# Designing a minibinder for a Rotaria B box-type domain-containing protein

The target is a B box-type domain-containing protein from Rotaria.

Target sequence: MATAISGKRPCSKCDKGSSIFTCHGCQQSFCRKHAEEHRQELTNQVETLGQEHDILQRDIDNDTTHHPLLSRIDTWERESIDKIQQVANQARHDLNKFIDQTKQALKMTTNRLKSELQTSREAEDYTELDLKKWIDQLTQVRLDLEKSMNAYHLNDDVDDDQKSIIHFISVEDTQSTTTSDKSSSINRNSVSAKMEKFFRQDEVVKLSDDDLVAAYSGPKLRRSAILFGANLYSKGKHLIRFRIERKTNGNFYFGIVTHAQDDPESIFSTLTTAYGWWRCDYAVVHGVVRRNFSTIEILEGDEVTLSIDCDQTKIFLDHHRTQCSVQLLVDIDKCALPWKLVVALSSVGNCIRMLH

Starting minibinder sequence: MSKKEKKYARVARMLMMDLGLDSDEMEEKSKEFRKFLGKKGSSKELLLSDFEGVSEEEFEEIKKELIKIFGMSEEEADEFIEMTKELLKE

Predicted complex (target, then binder):
Amino acid sequence: MATAISGKRPCSKCDKGSSIFTCHGCQQSFCRKHAEEHRQELTNQVETLGQEHDILQRDIDNDTTHHPLLSRIDTWERESIDKIQQVANQARHDLNKFIDQTKQALKMTTNRLKSELQTSREAEDYTELDLKKWIDQLTQVRLDLEKSMNAYHLNDDVDDDQKSIIHFISVEDTQSTTTSDKSSSINRNSVSAKMEKFFRQDEVVKLSDDDLVAAYSGPKLRRSAILFGANLYSKGKHLIRFRIERKTNGNFYFGIVTHAQDDPESIFSTLTTAYGWWRCDYAVVHGVVRRNFSTIEILEGDEVTLSIDCDQTKIFLDHHRTQCSVQLLVDIDKCALPWKLVVALSSVGNCIRMLH
Amino acid sequence: MSKKEKKYARVARMLMMDLGLDSDEMEEKSKEFRKFLGKKGSSKELLLSDFEGVSEEEFEEIKKELIKIFGMSEEEADEFIEMTKELLKE
């Protein structure tokens, strides 16, 4: 029956027999033997395709839970939460420090008053002048206690500048983007303060580690090296954290100057734009060096944070090991915004690192 | 003021900060030291030019006065004098 239909053409595989079957798919004609082989080849291909389908189906089901972007999102989430927790922990620490300082100050005054009262009572040696003095002191302590209950607040009235602790991310469909415009737009999604680096150096200073490390490596007869930071600070609050990588005989200066001050040789002369500290011991106020109340020695491995508040025109220095904190009000008529970082190293071998 | 004088003034001031002097003490002691050198003028700072023409024998007396007036160690005074001599050569 099929053989009579296909008798016009020879078998495509053997040329000896008349074809009995023509395949609609490949349009070839086959004898009885080769038609069976052709059917078996198609059957084998269908079975192979079925196996490939099953493998692909398993791959689809497995791969949807392991997309590498999901891992990157999880990492971003974890790191962002850690940053938030770090900020909150710092705020708790700062509040507790203020509370303890207030309590300590009030306790010192009341203990002194108690001792004076006890001594004078035992000696029976007091007058109306003494009573007035003690009443005035006690009244002041009560006023200070009442003020302390309202002395603290959270600065949570933040604008866009404080969003820099979290870099927002988004997902884009790469199939809708076919040009280089995609690469230029990526930089706009990261809104944060530019990380500070050492910028200008004395020839006796070696910068390393992507300009985050400064070492005084020059001749020993020079007892100073001046460095500027790369950033200009016009607005907002900024923190620059340092670690003392090596300390020899000398010390360190941390401060700011006006943006126009480019001459390192003029720092600390009669220049009116310098504000900062020689370690935590000495304040430099419009170029005038003043003693602080305590002596603090900076040691190798110590960390120091310079905080720059352009909005309140203040700078702060925190010495972490001793928990010493000092501040200066900056006279912007003498030290105009924008400001830039100044660091000085006074002795050969001193080395400082910026931490981010 | 010349670039060398600015550099000298900066280095001297940083050394005085390392010695624990504030600005008032720096001015007072610098005026006292310039008076020892026999220099005129109202400068509140040490001047590199004050050391022009100073002999080696005179530097030995200057070392003693640096120790006395500024409270330098012998090593600090030697370093200061060597820095002064080096800058004068430039």
């Amino acid at each position: 029956m099929a053989t009579a239909i296909s008798g016009k053409r020879p078998c495509s595989k053997c040329d000896k027999g008349s074809s009995i079957f023509t395949c609609h798919g490949c349009q070839q004609s086959f004898c009885r033997k080769h038609a069976e082989e052709h059917r078996q080849e198609l059957t084998n291909q269908v079975e192979t395709l079925g196996q490939e389908h099953d493998i692909l189906q398993r791959d689809i089901d497995n791969d949807t839970t392991h997309h590498p972007l999901l891992s990157r999102i999880d990492t971003w989430e974890r790191e962002s939460i850690d940053k938030i927790q770090q900020v909150a922990n710092q705020a708790r620490h700062d509040l507790n420090k203020f509370i303890d300082q207030t309590k300590q100050a009030l306790k010192m005054t009341t203990n002194r008053l108690k001792s004076e009262l006890q001594t004078s009572r035992e000696a029976e040696d007091y007058t109306e002048l003494d009573l007035k003095k003690w009443i005035d002191q006690l009244t002041q302590v009560r006023l200070d206690l009442e003020k302390s209950m309202n002395a603290y607040h959270l600065n949570d009235d933040v604008d866009d500048d404080q969003k820099s602790i979290i870099h927002f991310i988004s997902v884009e469909d790469t199939q809708s983007t076919t040009t280089s415009d995609k690469s230029s737009s990526i930089n706009r999604n990261s809104v944060s303060a530019k990380m500070e680096k050492f910028f200008r150096q004395d020839e006796v200073v070696k910068l390393s580690d992507d300009d985050l490390v400064a070492a005084y490596s020059g001749p020993k007869l020079r007892r100073s090296a001046i460095l500027f930071g790369a950033n200009l600070y016009s607005k907002g609050k900024h923190l620059i954290r340092f670690r003392i990588e090596r300390k020899t005989n000398g010390n360190f200066y941390f401060g700011i100057v006006t943006h126009a001050q480019d001459d390192p040789e003029s720092i600390f002369s009669t220049l009116t734009t310098a504000y900062g500290w020689w370690r935590c011991d000495y304040a430099v106020v419009h170029g005038v060096v003043r003693r602080n109340f305590s002596t603090i020695e900076i040691l190798e491995g110590d960390e120091v944070t310079l905080s720059i508040d352009c909005d309140q025109t203040k700078i702060f220095l925190d010495h972490h090991r001793t928990q010493c904190s000092v501040q200066l009000l900056v006279d912007i008529d003498k030290c105009a915004l924008p400001w830039k970082l100044v660091v000085a190293l006074s002795s050969v071998g001193n080395c400082i690192r910026m931490l981010h | 003021m010349s670039k060398k004088e600015k550099k000298y003034a900066r280095v001297a001031r940083m050394l005085m900060m390392d010695l624990g002097l504030d600005s008032d003490e720096m001015e007072e002691k610098s005026k006292e030291f310039r008076k020892f050198l026999g220099k005129k003028g109202s400068s509140k700072e040490l001047l590199l030019s004050d050391f022009e023409g100073v002999s080696e024998e005179e530097f030995e007396e200057i070392k003693k006065e640096l120790i006395k007036i500024f409270g330098m160690s012998e090593e600090e005074a030697d370093e200061f004098i060597e820095m002064t001599k080096e800058l004068l050569k430039e």

All structures and binding outcomes described here are computed predictions, not laboratory measurements.

## 1. Candidate K7R

The edit K7R, in the binder's first helix, gives stronger predicted binding than the starting design. The original lysine lies against the target's E265 and R222, close to the latter's positive charge. Arginine stays against E265 and now forms a salt bridge with it. Nearby, the binder's R10 picks up contact with target F268, while its L15 loses touch with target R223.

The salt bridge is the likeliest source of the gain, since arginine reaches farther than lysine and offers a broad, flat group well suited to a carboxylate. This candidate becomes the working design.

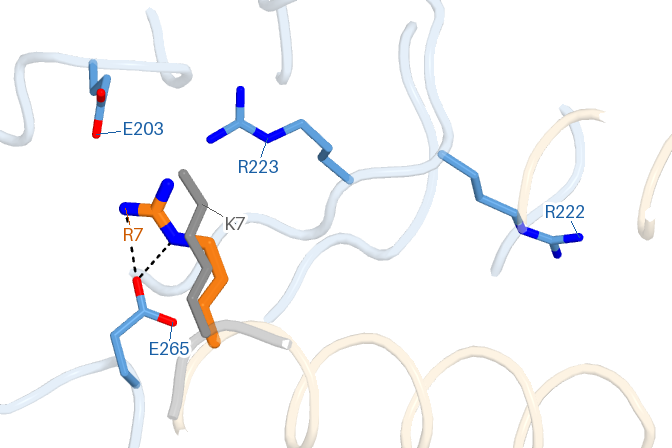
The K7R site, with the old side chain in gray, the new one in orange and target residues E203, R222, R223 and E265 in blue. These views use one predicted model apiece and draw its polar contacts as dashes; the description keeps to bonds found in a majority of the models.

## 2. Candidate R13K

Predicted binding is stronger again with R13K, farther along the first helix. In the working design, the arginine rests against the target's F268 and donates a hydrogen bond to the backbone of G287. Lysine hydrogen-bonds to the backbone of both of these loop residues.

The charge is unchanged, so the benefit probably comes from geometry: a compact amino group may fit between the backbone carbonyls more easily than a wide guanidinium. R13K joins K7R in the working design.

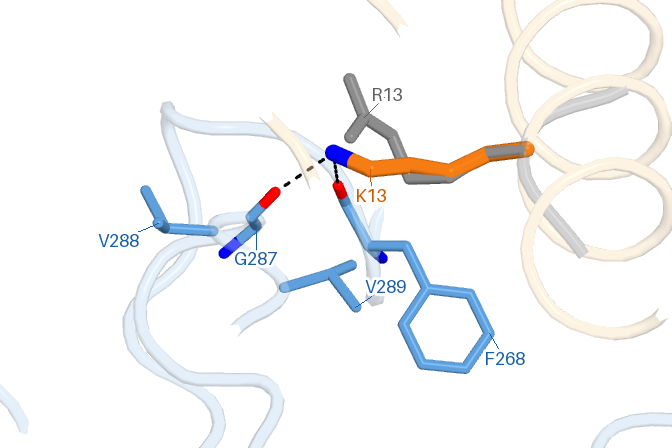
R13K shown with the target's F268, G287, V288 and V289.

## 3. Candidate M14L

M14L weakens predicted binding. The methionine projects from the first helix into a partly aromatic patch formed by the target's S224, F268, W278 and S346. Leucine keeps most of these neighbors but no longer reaches S346, and the binder's R10 loses contact with target I226.

Both side chains are hydrophobic and similar in volume, which suggests that shape matters here. The shorter, forked leucine seems less able to follow the surface than a flexible, unbranched chain. M14 stays.

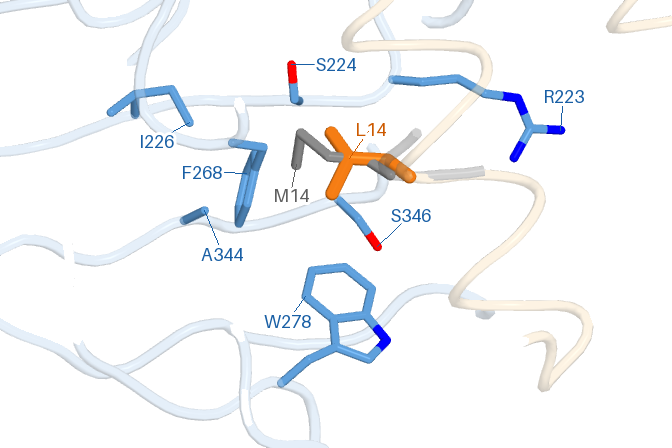
M14L among target residues R223, S224, I226, F268, W278, A344 and S346.

## 4. Candidate K6W/R10Y

With K6W/R10Y, both in the first helix, predicted binding is much weaker. Beforehand, the binder's K6 forms a salt bridge with target D263. Its R10 pairs with target E265, hydrogen-bonds to S224 and the P264 backbone, and lies along I226 and F268.

The candidate cannot be placed reliably on the target, so the contacts of the new rings are unknown. Replacing flexible, positive side chains with bulky aromatics beside an acidic patch could spoil both charge and fit, but the effects of the two edits cannot be separated. Neither is kept.

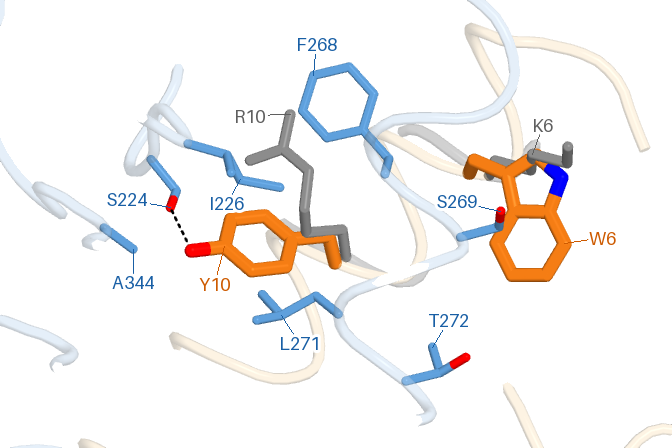
The K6W/R10Y candidate, with target residues S224, I226, F268, S269, L271, T272 and A344 drawn.

## 5. Candidate M17G/S23Y

The pair M17G/S23Y makes predicted binding far weaker. In the working design, M17 of the first helix covers the target's F268, W278 and V289. S23, in the second helix, sits against the target strand carrying V288 and V289, and hydrogen-bonds to the V289 backbone through both its main chain and its side chain.

No dependable binding arrangement emerges for the candidate. Glycine removes a hydrophobic side chain and tends to loosen a helix, while tyrosine may be too large for such a close approach to the strand. Either edit, or both, could be responsible, and both are dropped.

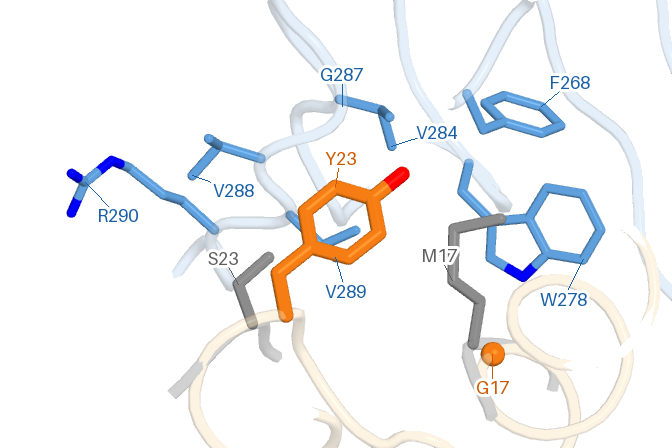
M17G/S23Y laid onto the earlier design's pose, near the target's F268, W278, V284 and G287 to R290.

## 6. Candidate D18V

Predicted binding falls to a much weaker level with D18V. The aspartate, near the end of the first helix, is the hub of a polar network. It forms a salt bridge with the target's R223, hydrogen-bonds to S346 and to the side chain and backbone of N251, and leans on W278.

The valine candidate's position on the target is too uncertain to yield contacts. Valine has neither a charge nor side-chain hydrogen-bonding groups, so it would presumably leave those polar target groups without a partner. The working design keeps D18.

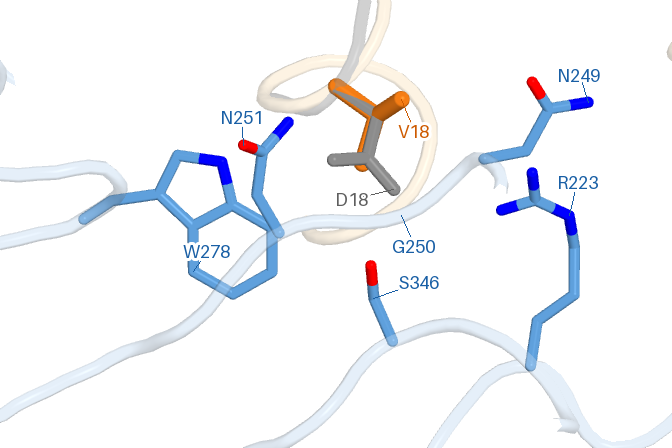
D18V laid onto the earlier design's pose, beside target residues R223, N249, G250, N251, W278 and S346.

## 7. Candidate D18E

D18E gives weaker predicted binding. Glutamate still touches the target's W278 and hydrogen-bonds to N251, but it loses the R223 salt bridge and the bonds to S346 and the N251 backbone. Target R223 also loses its salt bridge with the binder's E79 and ends up near the like charge of the binder's R7. New contacts from binder K13 to target F268 and binder L15 to target R222 evidently do not compensate.

A negative charge alone therefore seems insufficient. One extra methylene appears to carry the carboxylate out of register with its partners, and the edit is set aside.

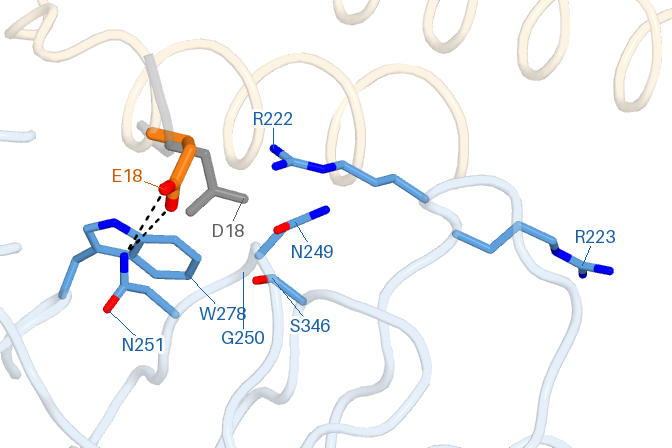
D18E with the target's R222, R223, N249, G250, N251, W278 and S346.

## 8. Candidate Y8F/R10S

Y8F/R10S, both in the first helix, yields stronger predicted binding. Binder position 8 has no lasting contact with the target as either tyrosine or phenylalanine. At position 10, serine gives up the arginine's salt bridge, hydrogen bonds and contacts with target I226 and F268, and simply rests against E265. The binder's M14 now reaches target I226, while its S23 loses some packing against target V289 but retains its hydrogen bonds.

The contacts do not readily explain the gain. A smaller residue at position 10 may let M14 settle more fully, or phenylalanine may alter the binder's own packing, but neither edit is tested alone. The result does suggest that losing R10's bonds is not enough to explain the K6W/R10Y outcome. Both edits enter the working design.

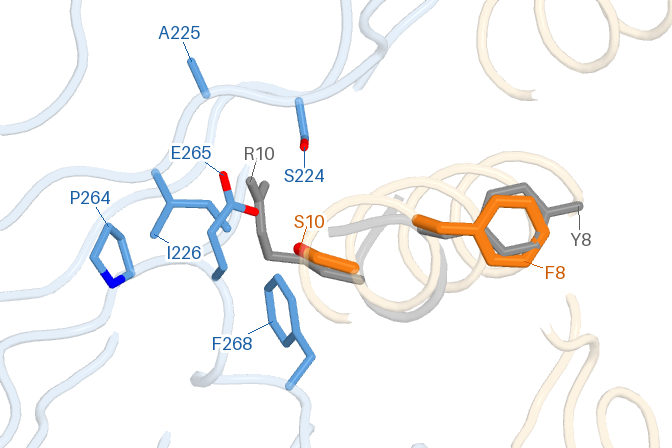
The Y8F/R10S candidate, with target residues S224, A225, I226, P264, E265 and F268 drawn.

## 9. Candidate D18E

Applied to the updated working design, D18E makes predicted binding much weaker. Glutamate retains only the contact with the target's W278, and the links to R223, N251 and S346 all disappear. The binder's S10 and M14 also part from target E265 and I226, respectively, and a salt bridge from binder E75 to target K220 breaks.

The same edit costs more in this background. One possible reason is that, without R10's bonds, the interface depends more heavily on the aspartate. D18 is retained.

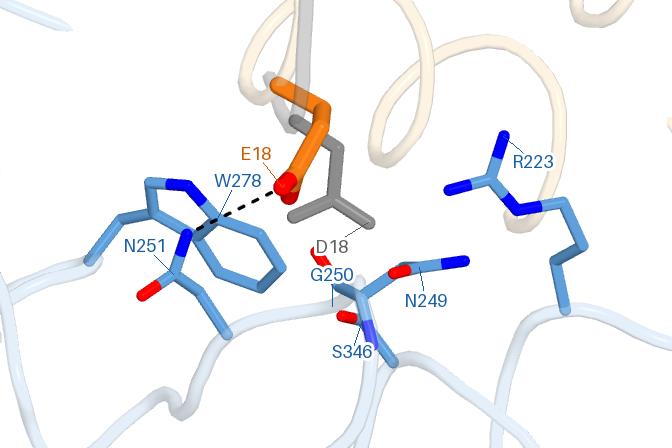
D18E next to target residues R223, N249, G250, N251, W278 and S346.

## 10. Candidate D18E/E25S

For D18E/E25S, predicted binding is far weaker than for the working design. E18 touches the target's W278 and hydrogen-bonds to S346, but misses R223 and N251. In the second helix, E25 had formed a salt bridge with target R291, whereas serine makes no consistent contact. The binder's S10, M14 and E82 also lose their respective contacts with target E265, I226 and L221.

Because D18E alone already causes a large predicted loss, this candidate says little about the separate value of E25. Neither edit is carried forward.

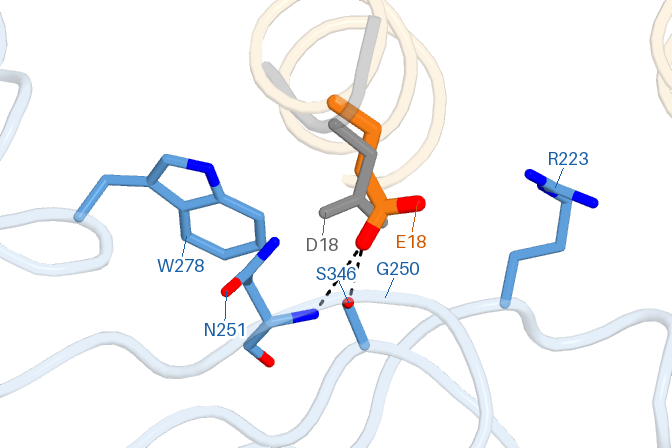
The D18E site in this candidate, with the target's R223, G250, N251, W278 and S346.

## 11. Candidate M17I

Much weaker predicted binding follows from M17I. Isoleucine stays against the target's W278 and V289 but fails to reach F268. Elsewhere, the salt bridges from binder D18 to target R223 and binder E75 to target K220 are lost, as is the contact of binder S10 with target E265.

Isoleucine branches right beside the backbone, trading reach for width. Methionine's length probably lets it span the whole hydrophobic patch, a need that would also fit the M17G/S23Y result. M17 remains.

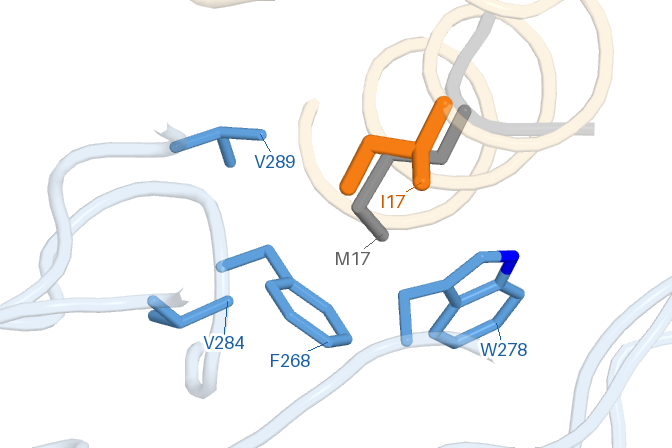
M17I alongside target residues F268, W278, V284 and V289.

## 12. Candidate M14W

M14W leaves predicted binding much weaker. Tryptophan touches everything the methionine does in the working design, namely the target's S224, I226, F268, W278, A344 and S346, and adds Y253. The binder's K6 also gains contact with target E265. However, binder D18, one helical turn from the edit, loses hydrogen bonds to target N251 and S346, and binder E75 loses its salt bridge to target K220.

The large, rigid ring probably crowds the neighboring polar network, so touching more of the target brings no net benefit. With leucine apparently too short and tryptophan too bulky, the working design keeps methionine.

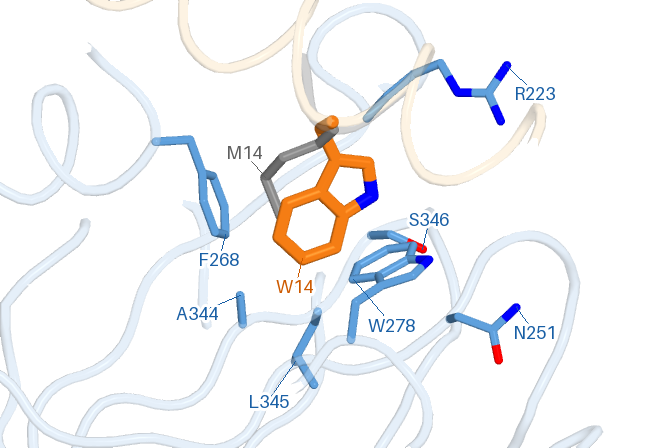
M14W surrounded by the target's R223, N251, F268, W278, A344, L345 and S346.

## 13. Candidate M26F

With M26F, in the second helix, predicted binding is far weaker. Methionine lies against the target's V289, while phenylalanine finds no stable contact with the target. The binder as a whole shifts position, and its S10 leaves target E265.

A stiff ring may not fit where methionine can bend against the strand, or it may disturb the packing of the binder's helices. The contacts do not distinguish these possibilities. The edit is discarded.

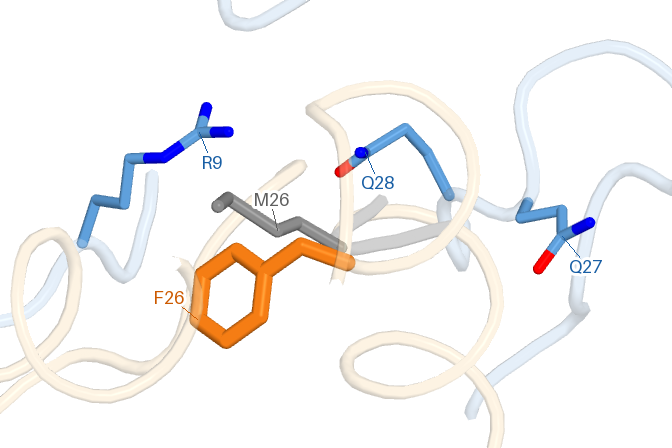
M26F with the old binder laid onto the new pose and target residues R9, Q27 and Q28 drawn.

## 14. Candidate E82M

Predicted binding is essentially unchanged by E82M, in the fourth helix. Glutamate and methionine both rest against L221 in a target loop, and the binder's S23 regains its packing against target V289.

The contact with L221 probably needs only the nonpolar stretch that both side chains share, so added hydrophobicity brings no clear advantage. The working design keeps E82.

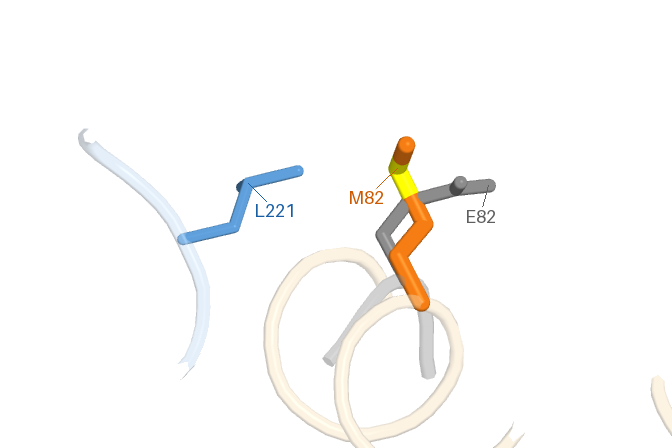
E82M beside the target's L221.

## The final design and what the target wants

The best design overall is the one reached with candidate 8, carrying K7R/Y8F/R10S/R13K. Its predicted binding is much stronger than that of the starting design, and its interface is modelled with confidence.

Final minibinder sequence: MSKKEKRFASVAKMLMMDLGLDSDEMEEKSKEFRKFLGKKGSSKELLLSDFEGVSEEEFEEIKKELIKIFGMSEEEADEFIEMTKELLKE

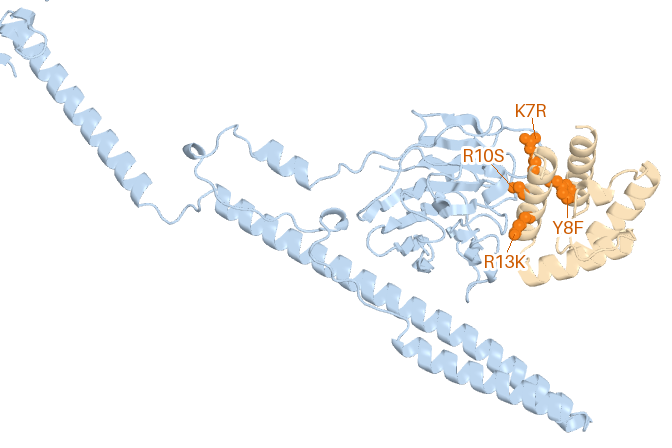
The whole final complex, with the target in pale blue, the binder in pale orange and side chains that differ from the start as orange spheres.

The predictions favor a binder whose first helix carries the core of the interface. Flexible, unbranched methionines at binder positions 14 and 17 cover the target's F268 and W278, and another at position 26 lies against target V289. Binder position 18 calls for aspartate, whose short side chain places a negative charge among the target's R223, N251 and S346.

Around this core, the predictions favor arginine at binder position 7 to pair with target E265, and lysine at position 13 for the backbone of target F268 and G287. Serine at position 10 is favored in company with phenylalanine at position 8. The binder's G20 backbone hydrogen-bonds to target Y282 and R291, and its S23 to the V289 backbone. Salt bridges link binder K6 to target D263, D22 and E25 to R291, E75 to K220, and E79 to R223, although none of these supporting contacts is tested in isolation. Binder position 82 accepts glutamate or methionine.

The predictions argue against branched or aromatic replacements for the core methionines, and against lengthening or neutralizing D18. They also disfavor paired aromatics at binder positions 6 and 10, and glycine at 17 combined with tyrosine at 23. On this surface, a side chain's length and shape appear to matter as much as its chemical class.